Scientist: The target is a response regulator receiver protein from Bosea sp. LC85, with this sequence: MPPDAERPVVLVVDDEPIIRMYASLLVEEAGYLAIEASTADEALAILEQRDDVRILFTDVELPGSLDGLRLVELVREKWPPVELIVTSGHVQIDPQKLPERARFFRKPYSDGEILKTLKSLPVAS

The starting design is a 91-residue minibinder: NVVEKAIEWLEEEIEIFKSEGGGEDSQMVIQFVAFIIRRARRRRRRARRRRERGGGEEEEEEEEEMRFFIEALQEVAEDFFEERRKRRRRR

The predicted pose of the binder on its target:
Amino acid sequence: MPPDAERPVVLVVDDEPIIRMYASLLVEEAGYLAIEASTADEALAILEQRDDVRILFTDVELPGSLDGLRLVELVREKWPPVELIVTSGHVQIDPQKLPERARFFRKPYSDGEILKTLKSLPVAS
Amino acid sequence: NVVEKAIEWLEEEIEIFKSEGGGEDSQMVIQFVAFIIRRARRRRRRARRRRERGGGEEEEEEEEEMRFFIEALQEVAEDFFEERRKRRRRR
């Protein structure tokens, strides 16, 4: 009988595998369980099938028909309790396009900043 | 040993990668490799302290865990470096 249902889950979304691995390790260092997706469509499918995702940690620049900004909008709309961490390699992201209470970090982000943010979110103990 | 050789490989690849210059993705990879190396070295210090108690089996288990960890990193890093080489050949 696994007793670990109490670890908060973070869904990490990035199409670059090495960066996704890095984000996942930071998530686990902060005490969360990391699960991964490489596209926005995959992330939505995971969210449809799970009810334990507490944080979406996503890159804006995702391949396919649905980009990361649209993913973030949909998640805020359909899963309002999920906290949002948004990253991008471009210098210019219009903050008005981000949902309220989304947290934004420009790449390259520091491990200290990400860890501090993850530990400060209301889903952490 | 095998773990130390893998760390040396990563350090060499990163130095080549840094010398070629790069954008934000390059800096992310450098930060990640540094993070993993620090984590691996932290584990070795813990294993050394346990070894002072004569725990050879504990040393073997920690080495295997570190090996698995480094192998995963090498695989992911190799794919990333290969992708970047493809882009640079198109210059």
């Amino acid at each position: 009988m696994p007793p670990d249902a109490e670890r908060p889950v973070v869904l990490v979304v990035d199409d670059e595998p090495i960066i996704r691995m890095y984000a996942s390790l930071l998530v686990e260092e902060a005490g969360y369980l990391a699960i991964e997706a490489s596209t926005a469509d995959e992330a939505l499918a995971i969210l449809e099938q799970r009810d334990d995702v507490r944080i979406l940690f996503t890159d804006v620049e995702l391949p396919g028909s649905l980009d990361g900004l649209r993913l973030v909008e949909l998640v805020r709309e359909k899963w309002p309790p999920v906290e949002l961490i948004v990253t991008s390699g471009h210098v210019q992201i219009d903050p008005q396009k981000l949902p309220e209470r989304a947290r934004f970090f420009r790449k390259p982000y520091s491990d200290g900043e990400i860890l501090k943010t993850l530990k400060s979110l209301p889903v952490a103990s | 040993n095998v773990v130390e050789k893998a760390i040396e490989w990563l350090e060499e690849e990163i130095e080549i990668f840094k010398s070629e210059g790069g954008g934000e993705d390059s800096q992310m990879v450098i930060q990640f490799v540094a993070f993993i190396i620090r984590r691996a070295r932290r584990r070795r210090r813990r294993a050394r302290r346990r070894r002072e108690r004569g725990g050879g089996e504990e040393e073997e288990e920690e080495e295997e865990e570190m090996r698995f960890f480094i192998e995963a990193l090498q695989e992911v890093a190799e794919d990333f470096f290969e992708e970047r080489r493809k882009r640079r050949r198109r210059r």

What is the site like?

Colleague: The target's helices offer a largely hydrophobic patch of I18, I19, M21, Y22, L25 and L26, along with acidic E29 and D111. Its loops add E16, G89, H90 and K107 through S110. All structures and binding effects here are computed predictions, not experimental measurements. The starting design, our initial reference, has no reliable placement on the target.

Scientist: What does a trial of D25L and F32W, in the binder's second helix, do?

Colleague: It is predicted to weaken binding. The pair removes a charge and enlarges a ring, but neither design docks convincingly, so contacts cannot explain the result.

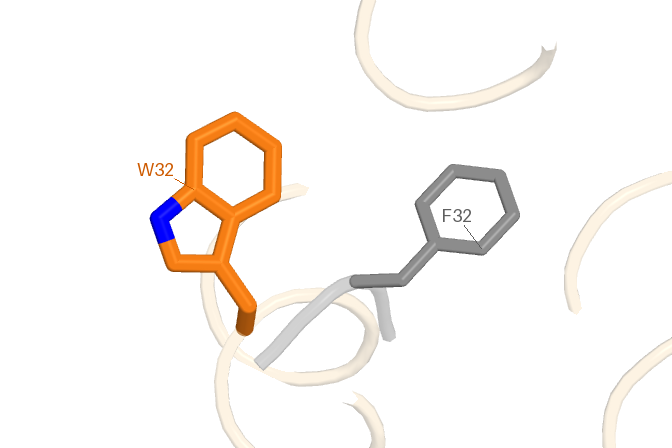
F32W, with the old binder laid onto the new pose, the old side chain gray and the new orange; target residues, blue elsewhere, are too distant to appear. Here and below, any dashes link polar atoms that lie close in one sampled model; the description keeps to bonds found in a majority of the models.

Scientist: What about M28V, Q31S and F32M, on the same helix?

Colleague: The predicted effect is negative. All three side chains shrink, perhaps leaving less surface to bury, though there is still no dependable interface to inspect.

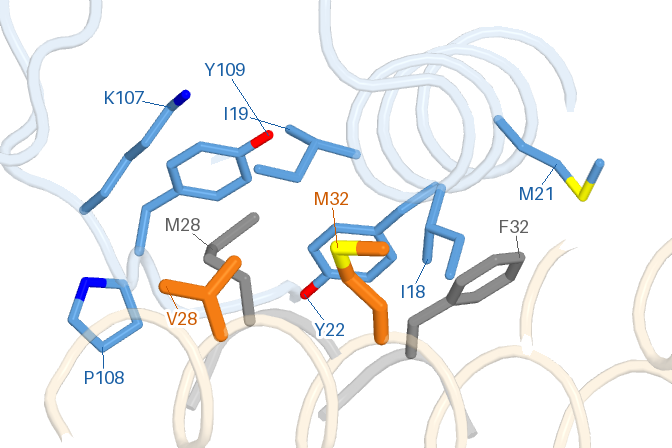
M28V and F32M, with target I18, I19, M21, Y22 and K107 through Y109.

Scientist: And F32L with F35I?

Colleague: The modelled interaction gets weaker. Two aromatic rings on the second helix become smaller aliphatic groups. The placement stays uncertain, and so does the cause.

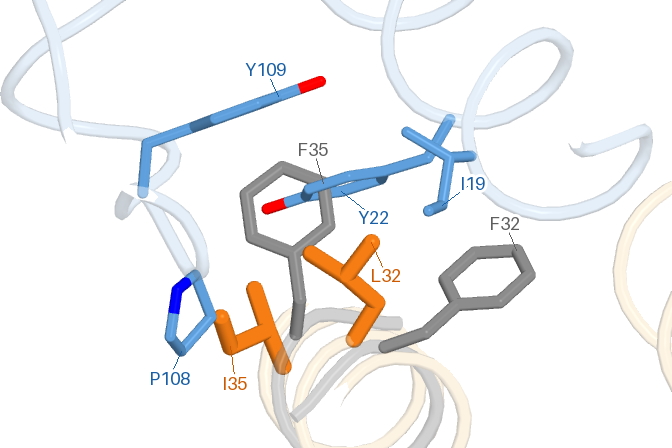
F32L and F35I near target I19, Y22, P108 and Y109, with the old binder laid onto the new pose.

Scientist: How do F69L and V76L fare, in the third helix?

Colleague: They are predicted to strengthen binding greatly, and this becomes the reference. The binder now has a well-defined position, with its L69 against target M21 and L25, and its L76 against target P17, I18 and M21. Leucine plausibly fits this nonpolar surface well, but neither replacement can take the credit alone.

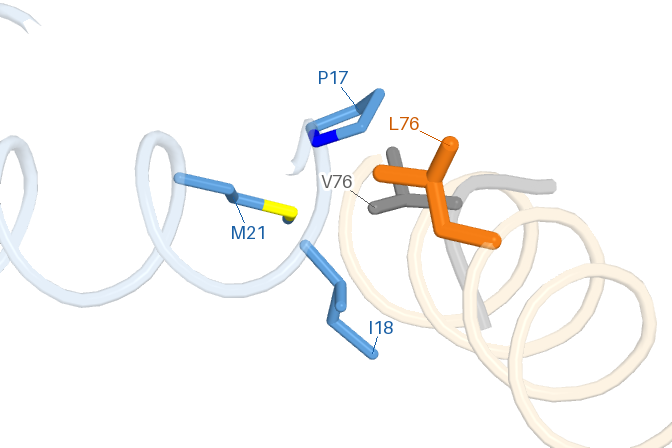
V76L, with target P17, I18 and M21.

Scientist: Back in the second helix, what comes of E24I and A40L?

Colleague: The modelled interaction gets much weaker, so the reference stands. Binder E24 lies against target G89, K107 and P108, while binder A40 has no steady partner. With both replaced, the docking becomes unreliable, and either could be responsible.

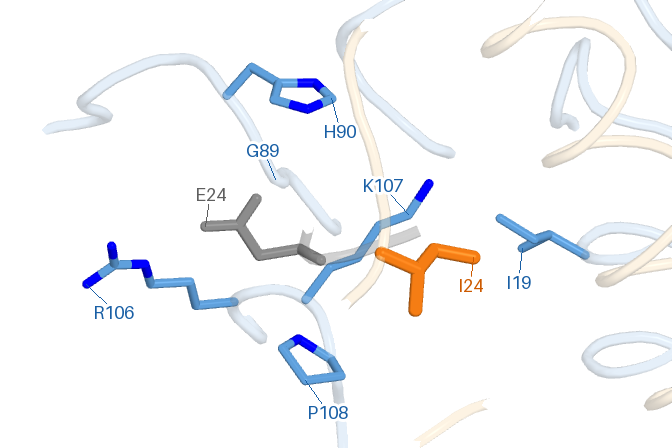
E24I near target G89, H90, K107 and P108, with the variant laid onto the earlier pose.

Scientist: Suppose E24I comes with N1S, at the binder's tip, and Q31N?

Colleague: The predicted effect is negative. The binder shifts, taking its I24 to target I18. Its N31 keeps a hydrogen bond to the target's Y109 backbone but loses the one to Y22. Binder V2, W9 and E13 gain contacts, while binder D25 loses its salt bridge to target K107 and binder V29 leaves target I18. Position 1 stays uninvolved. The gains apparently do not repay the losses.

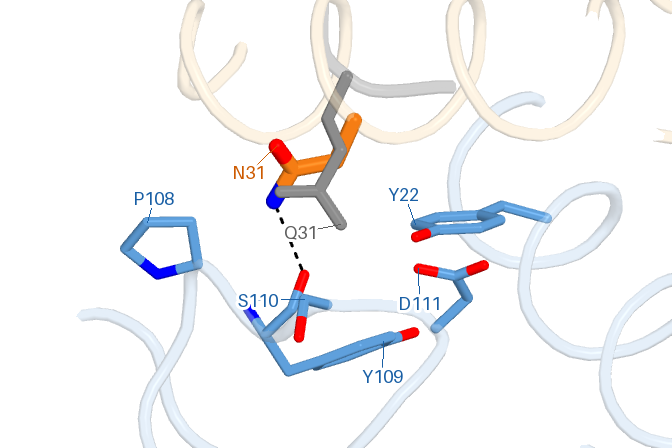
Q31N, with target Y22 and P108 through D111.

Scientist: What does D79W do alone, in the third helix?

Colleague: The modelled interaction gets stronger, and the reference takes it on. The aspartate has no lasting target contact, whereas tryptophan reaches target I18, probably burying more hydrophobic surface. Binder F35 also gains contact with target E29, and binder R38 forms a salt bridge with target D111. The improvement comes despite binder Q31 losing its hydrogen bonds and binder D25 its salt bridge.

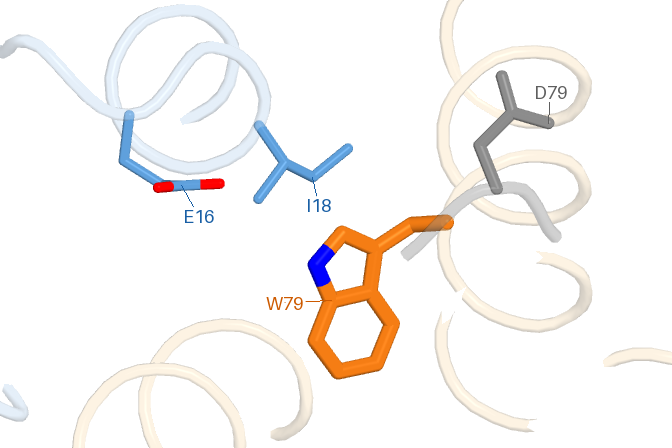
D79W near target E16 and I18, with the old binder laid onto the new pose.

Scientist: And Q31A together with L76K?

Colleague: That pair is predicted to weaken binding sharply. Binder Q31 rests on target Y22 and binder L76 on target I18, but the variant has no clear placement. Alanine gives up reach and lysine brings charge to a nonpolar spot, either of which could hurt.

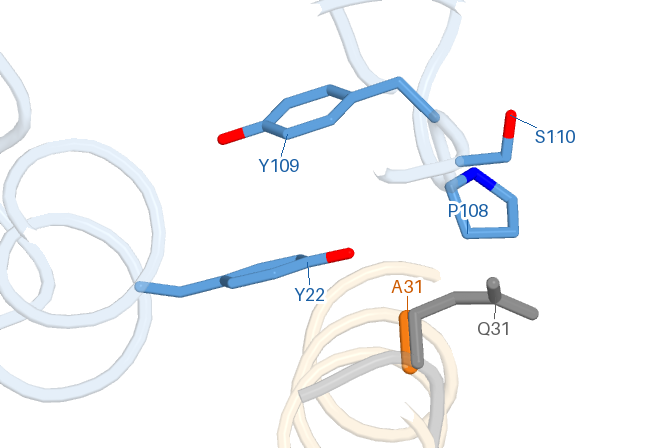
Q31A, with target Y22, P108, Y109 and S110.

Scientist: How about I36L in the second helix and E59L in the third?

Colleague: The predicted effect is negative. Binder residue 36 goes from grazing target L25 to lying against it, and binder R39 and F68 join it there. Position 59 has no steady target contact either way. The added contacts do not explain the decline.

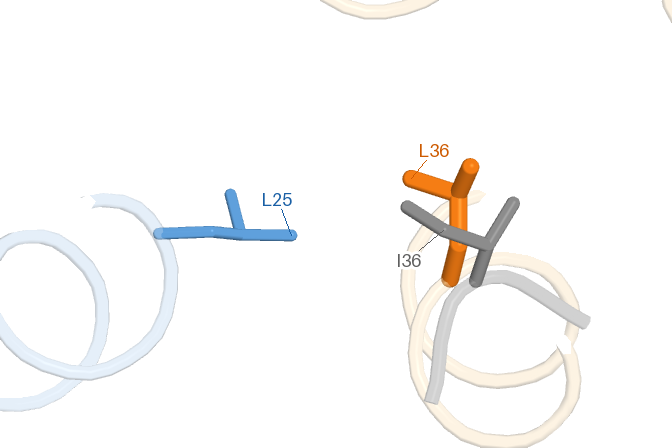
I36L, with target L25.

Scientist: What happens with M28L, F32Y and A72D?

Colleague: The modelled interaction gets far weaker, and the binder's position becomes uncertain. In the reference, binder M28 nestles among target I19, Y22 and K107 through Y109, and binder F32 covers target I18, M21, Y22 and L25. Binder A72, on the third helix, brushes target M21 and L25. A branched side chain may fit poorly at 28, and a hydroxyl or carboxylate may be costly to bury, but the trial cannot separate these.

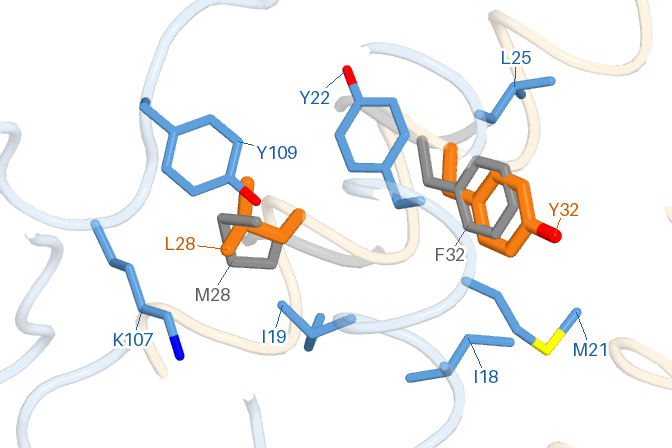
M28L and F32Y, with target I18, I19, M21, Y22, L25, K107 and Y109.

Scientist: And Q31W with F32M?

Colleague: The predicted effect is strongly negative, with no trustworthy docking left. Tryptophan may crowd target Y22, where the glutamine rests, while methionine lacks the broad ring that binder F32 lays over the hydrophobic patch.

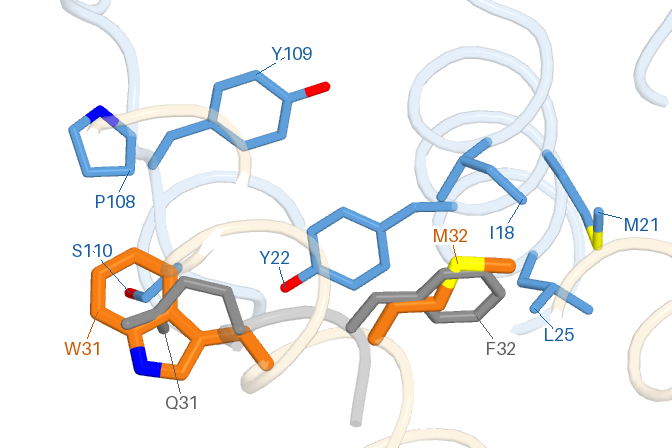
Q31W and F32M, with target I18, M21, Y22, L25 and P108 through S110.

Scientist: What about M28I with E75Q, in the third helix?

Colleague: These are predicted to weaken binding greatly, and the placement again becomes unreliable. Isoleucine may be too short and stiff to reach between the target's helix and loop as methionine does. Binder E75, which touches target M21, changes too, so that reading is tentative.

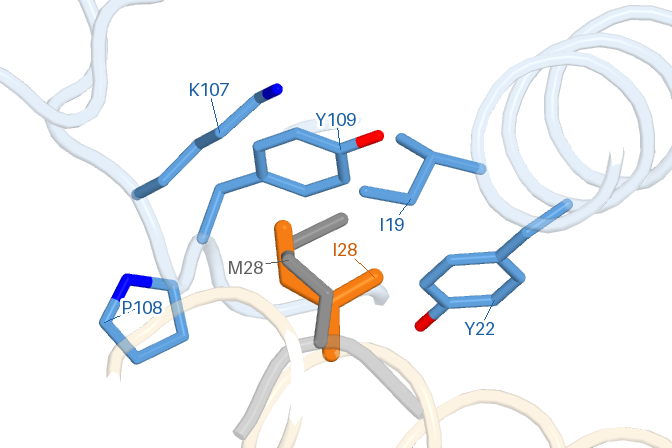
M28I, with target I19, Y22, K107, P108 and Y109.

Scientist: How does the design respond to D25I, R39L and E75K?

Colleague: The predicted effect is positive, and all three enter the reference. Binder D25 sits near target E16, acid beside acid, and isoleucine makes contact there without that repulsion. R39L trades a salt bridge to target E29 for a glancing touch, binder K75 keeps the contact with target M21, and binder Q31 gains one with target S110. Relief of repulsion is a plausible cause, though it is not isolated.

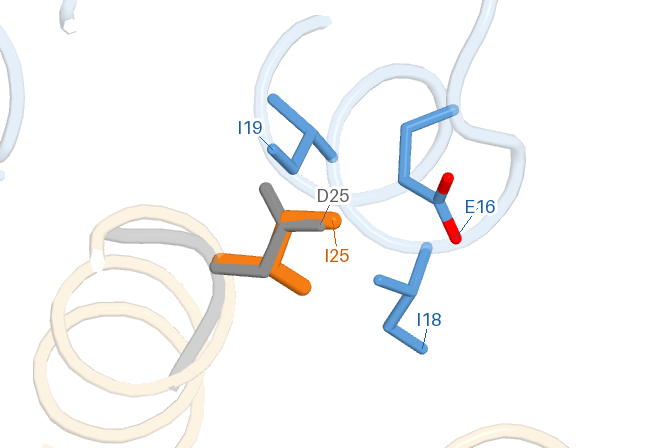
D25I, with target E16, I18 and I19.

Scientist: What do M28W and F35M do?

Colleague: The modelled interaction gets much weaker, and the complex is no longer well defined. Binder F35 spans target Y22, L25, L26, E29 and D111, a surface that methionine may cover less well. Tryptophan could also be too bulky for binder M28's niche beside target Y22.

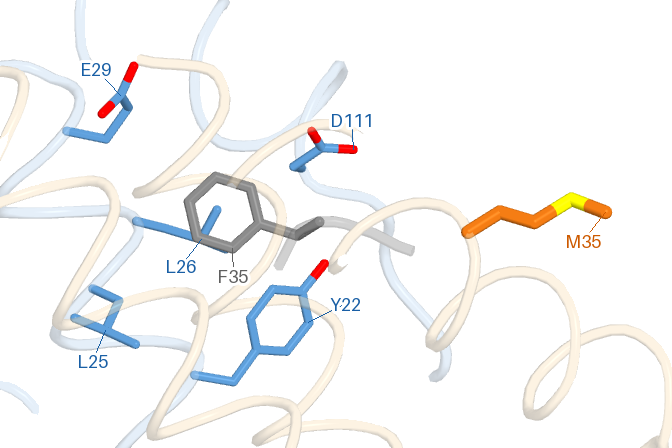
F35M near target Y22, L25, L26, E29 and D111, with the variant laid onto the earlier pose.

Scientist: And I25F, F32W and L39Y?

Colleague: Together they are predicted to weaken binding severely. Larger side chains arrive at positions facing target E16, the hydrophobic patch and target E29, respectively. Crowding is possible, but the variant's placement is too uncertain to show it.

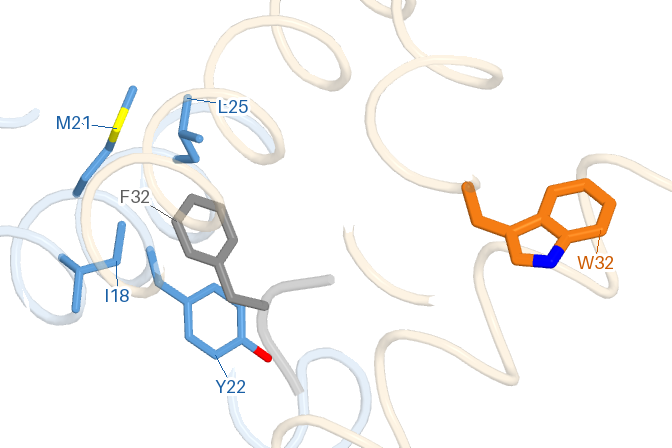
F32W near target I18, M21, Y22 and L25, with the variant laid onto the earlier pose.

Scientist: What does Q31N do by itself?

Colleague: Its predicted effect is negative, so glutamine stays. Binder Q31 lies along target Y22, Y109 and S110. Asparagine still touches Y22 and hydrogen-bonds to the Y109 backbone, but no longer reaches S110. Binder E24 also loses both its salt bridge to target K107 and its unfavorable closeness to target E61. Glutamine's reach may matter more than the new hydrogen bond.

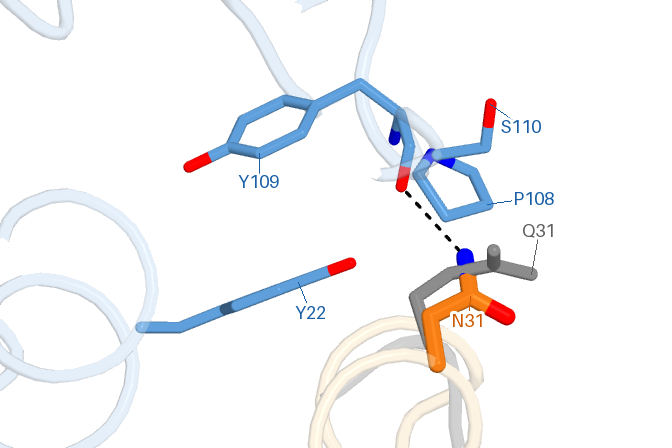
Q31N, with target Y22, P108, Y109 and S110.

Scientist: How about E24I with F68Y, in the third helix?

Colleague: The modelled interaction gets stronger, making this the reference. Binder I24 gives up the salt bridge to target K107 but escapes the like charge of target E61, and sits against target G89, H90 and K107. Binder residue 68 loses its contact with target L25. E24I also appears in two unfavorable trials, so its value may depend on the surrounding sequence, or F68Y may supply the gain.

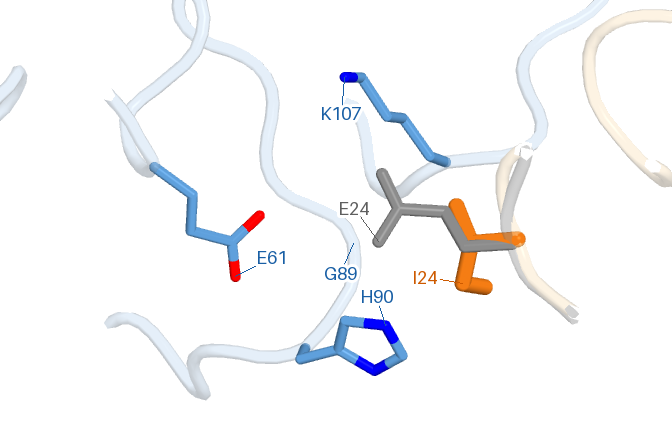
E24I, with target E61, G89, H90 and K107.

Scientist: And E52R, in the second helix?

Colleague: Predicted binding is essentially unchanged, and the reference keeps E52. Neither side chain steadily touches the target, which probably explains why reversing the charge matters little.

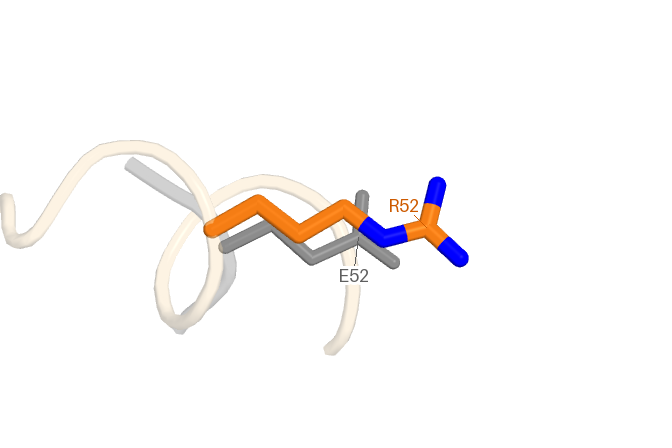
E52R, with no target residue near enough to draw.

Scientist: Which design comes out best overall?

Colleague: The one carrying E24I, D25I, R39L, F68Y, F69L, E75K, V76L and D79W, whose modelled interaction is far stronger than the starting design's: NVVEKAIEWLEEEIEIFKSEGGGIISQMVIQFVAFIIRLARRRRRRARRRRERGGGEEEEEEEEEMRYLIEALQKLAEWFFEERRKRRRRR

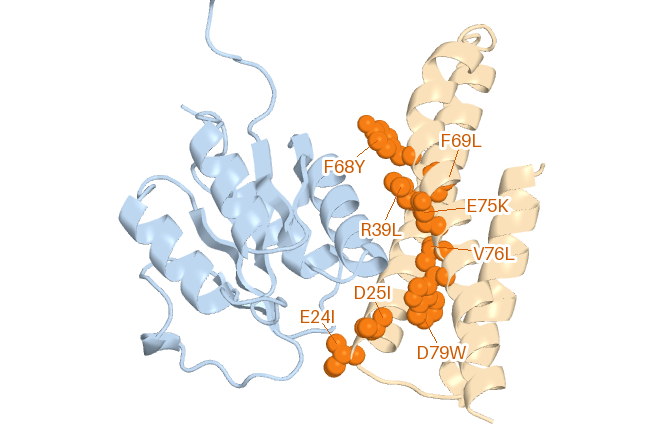
The final complex, with the target pale blue, the binder pale orange and side chains that differ from the start as orange spheres.

Scientist: So what does this target want from a binder?

Colleague: The predictions favor a hydrophobic center on the binder's second helix: flexible methionine at 28, between target Y22 and the K107 loop, and phenylalanines at 32 and 35 across the helical patch. Every trial altering these fares worse, though always with several replacements at once. From the third helix, leucine at 76 and tryptophan at 79 cover target I18, and only the tryptophan's benefit is shown in isolation.

Around that center, they favor glutamine over asparagine at binder position 31 and, less certainly, isoleucines at 24 and 25, where acids would sit near target E61 and E16. Binder R38 and R42 pair with target D111 and E29. The predictions argue against resizing the central side chains, putting charge at binder positions 72 or 76, or assuming that an extra contact or hydrogen bond makes a better design.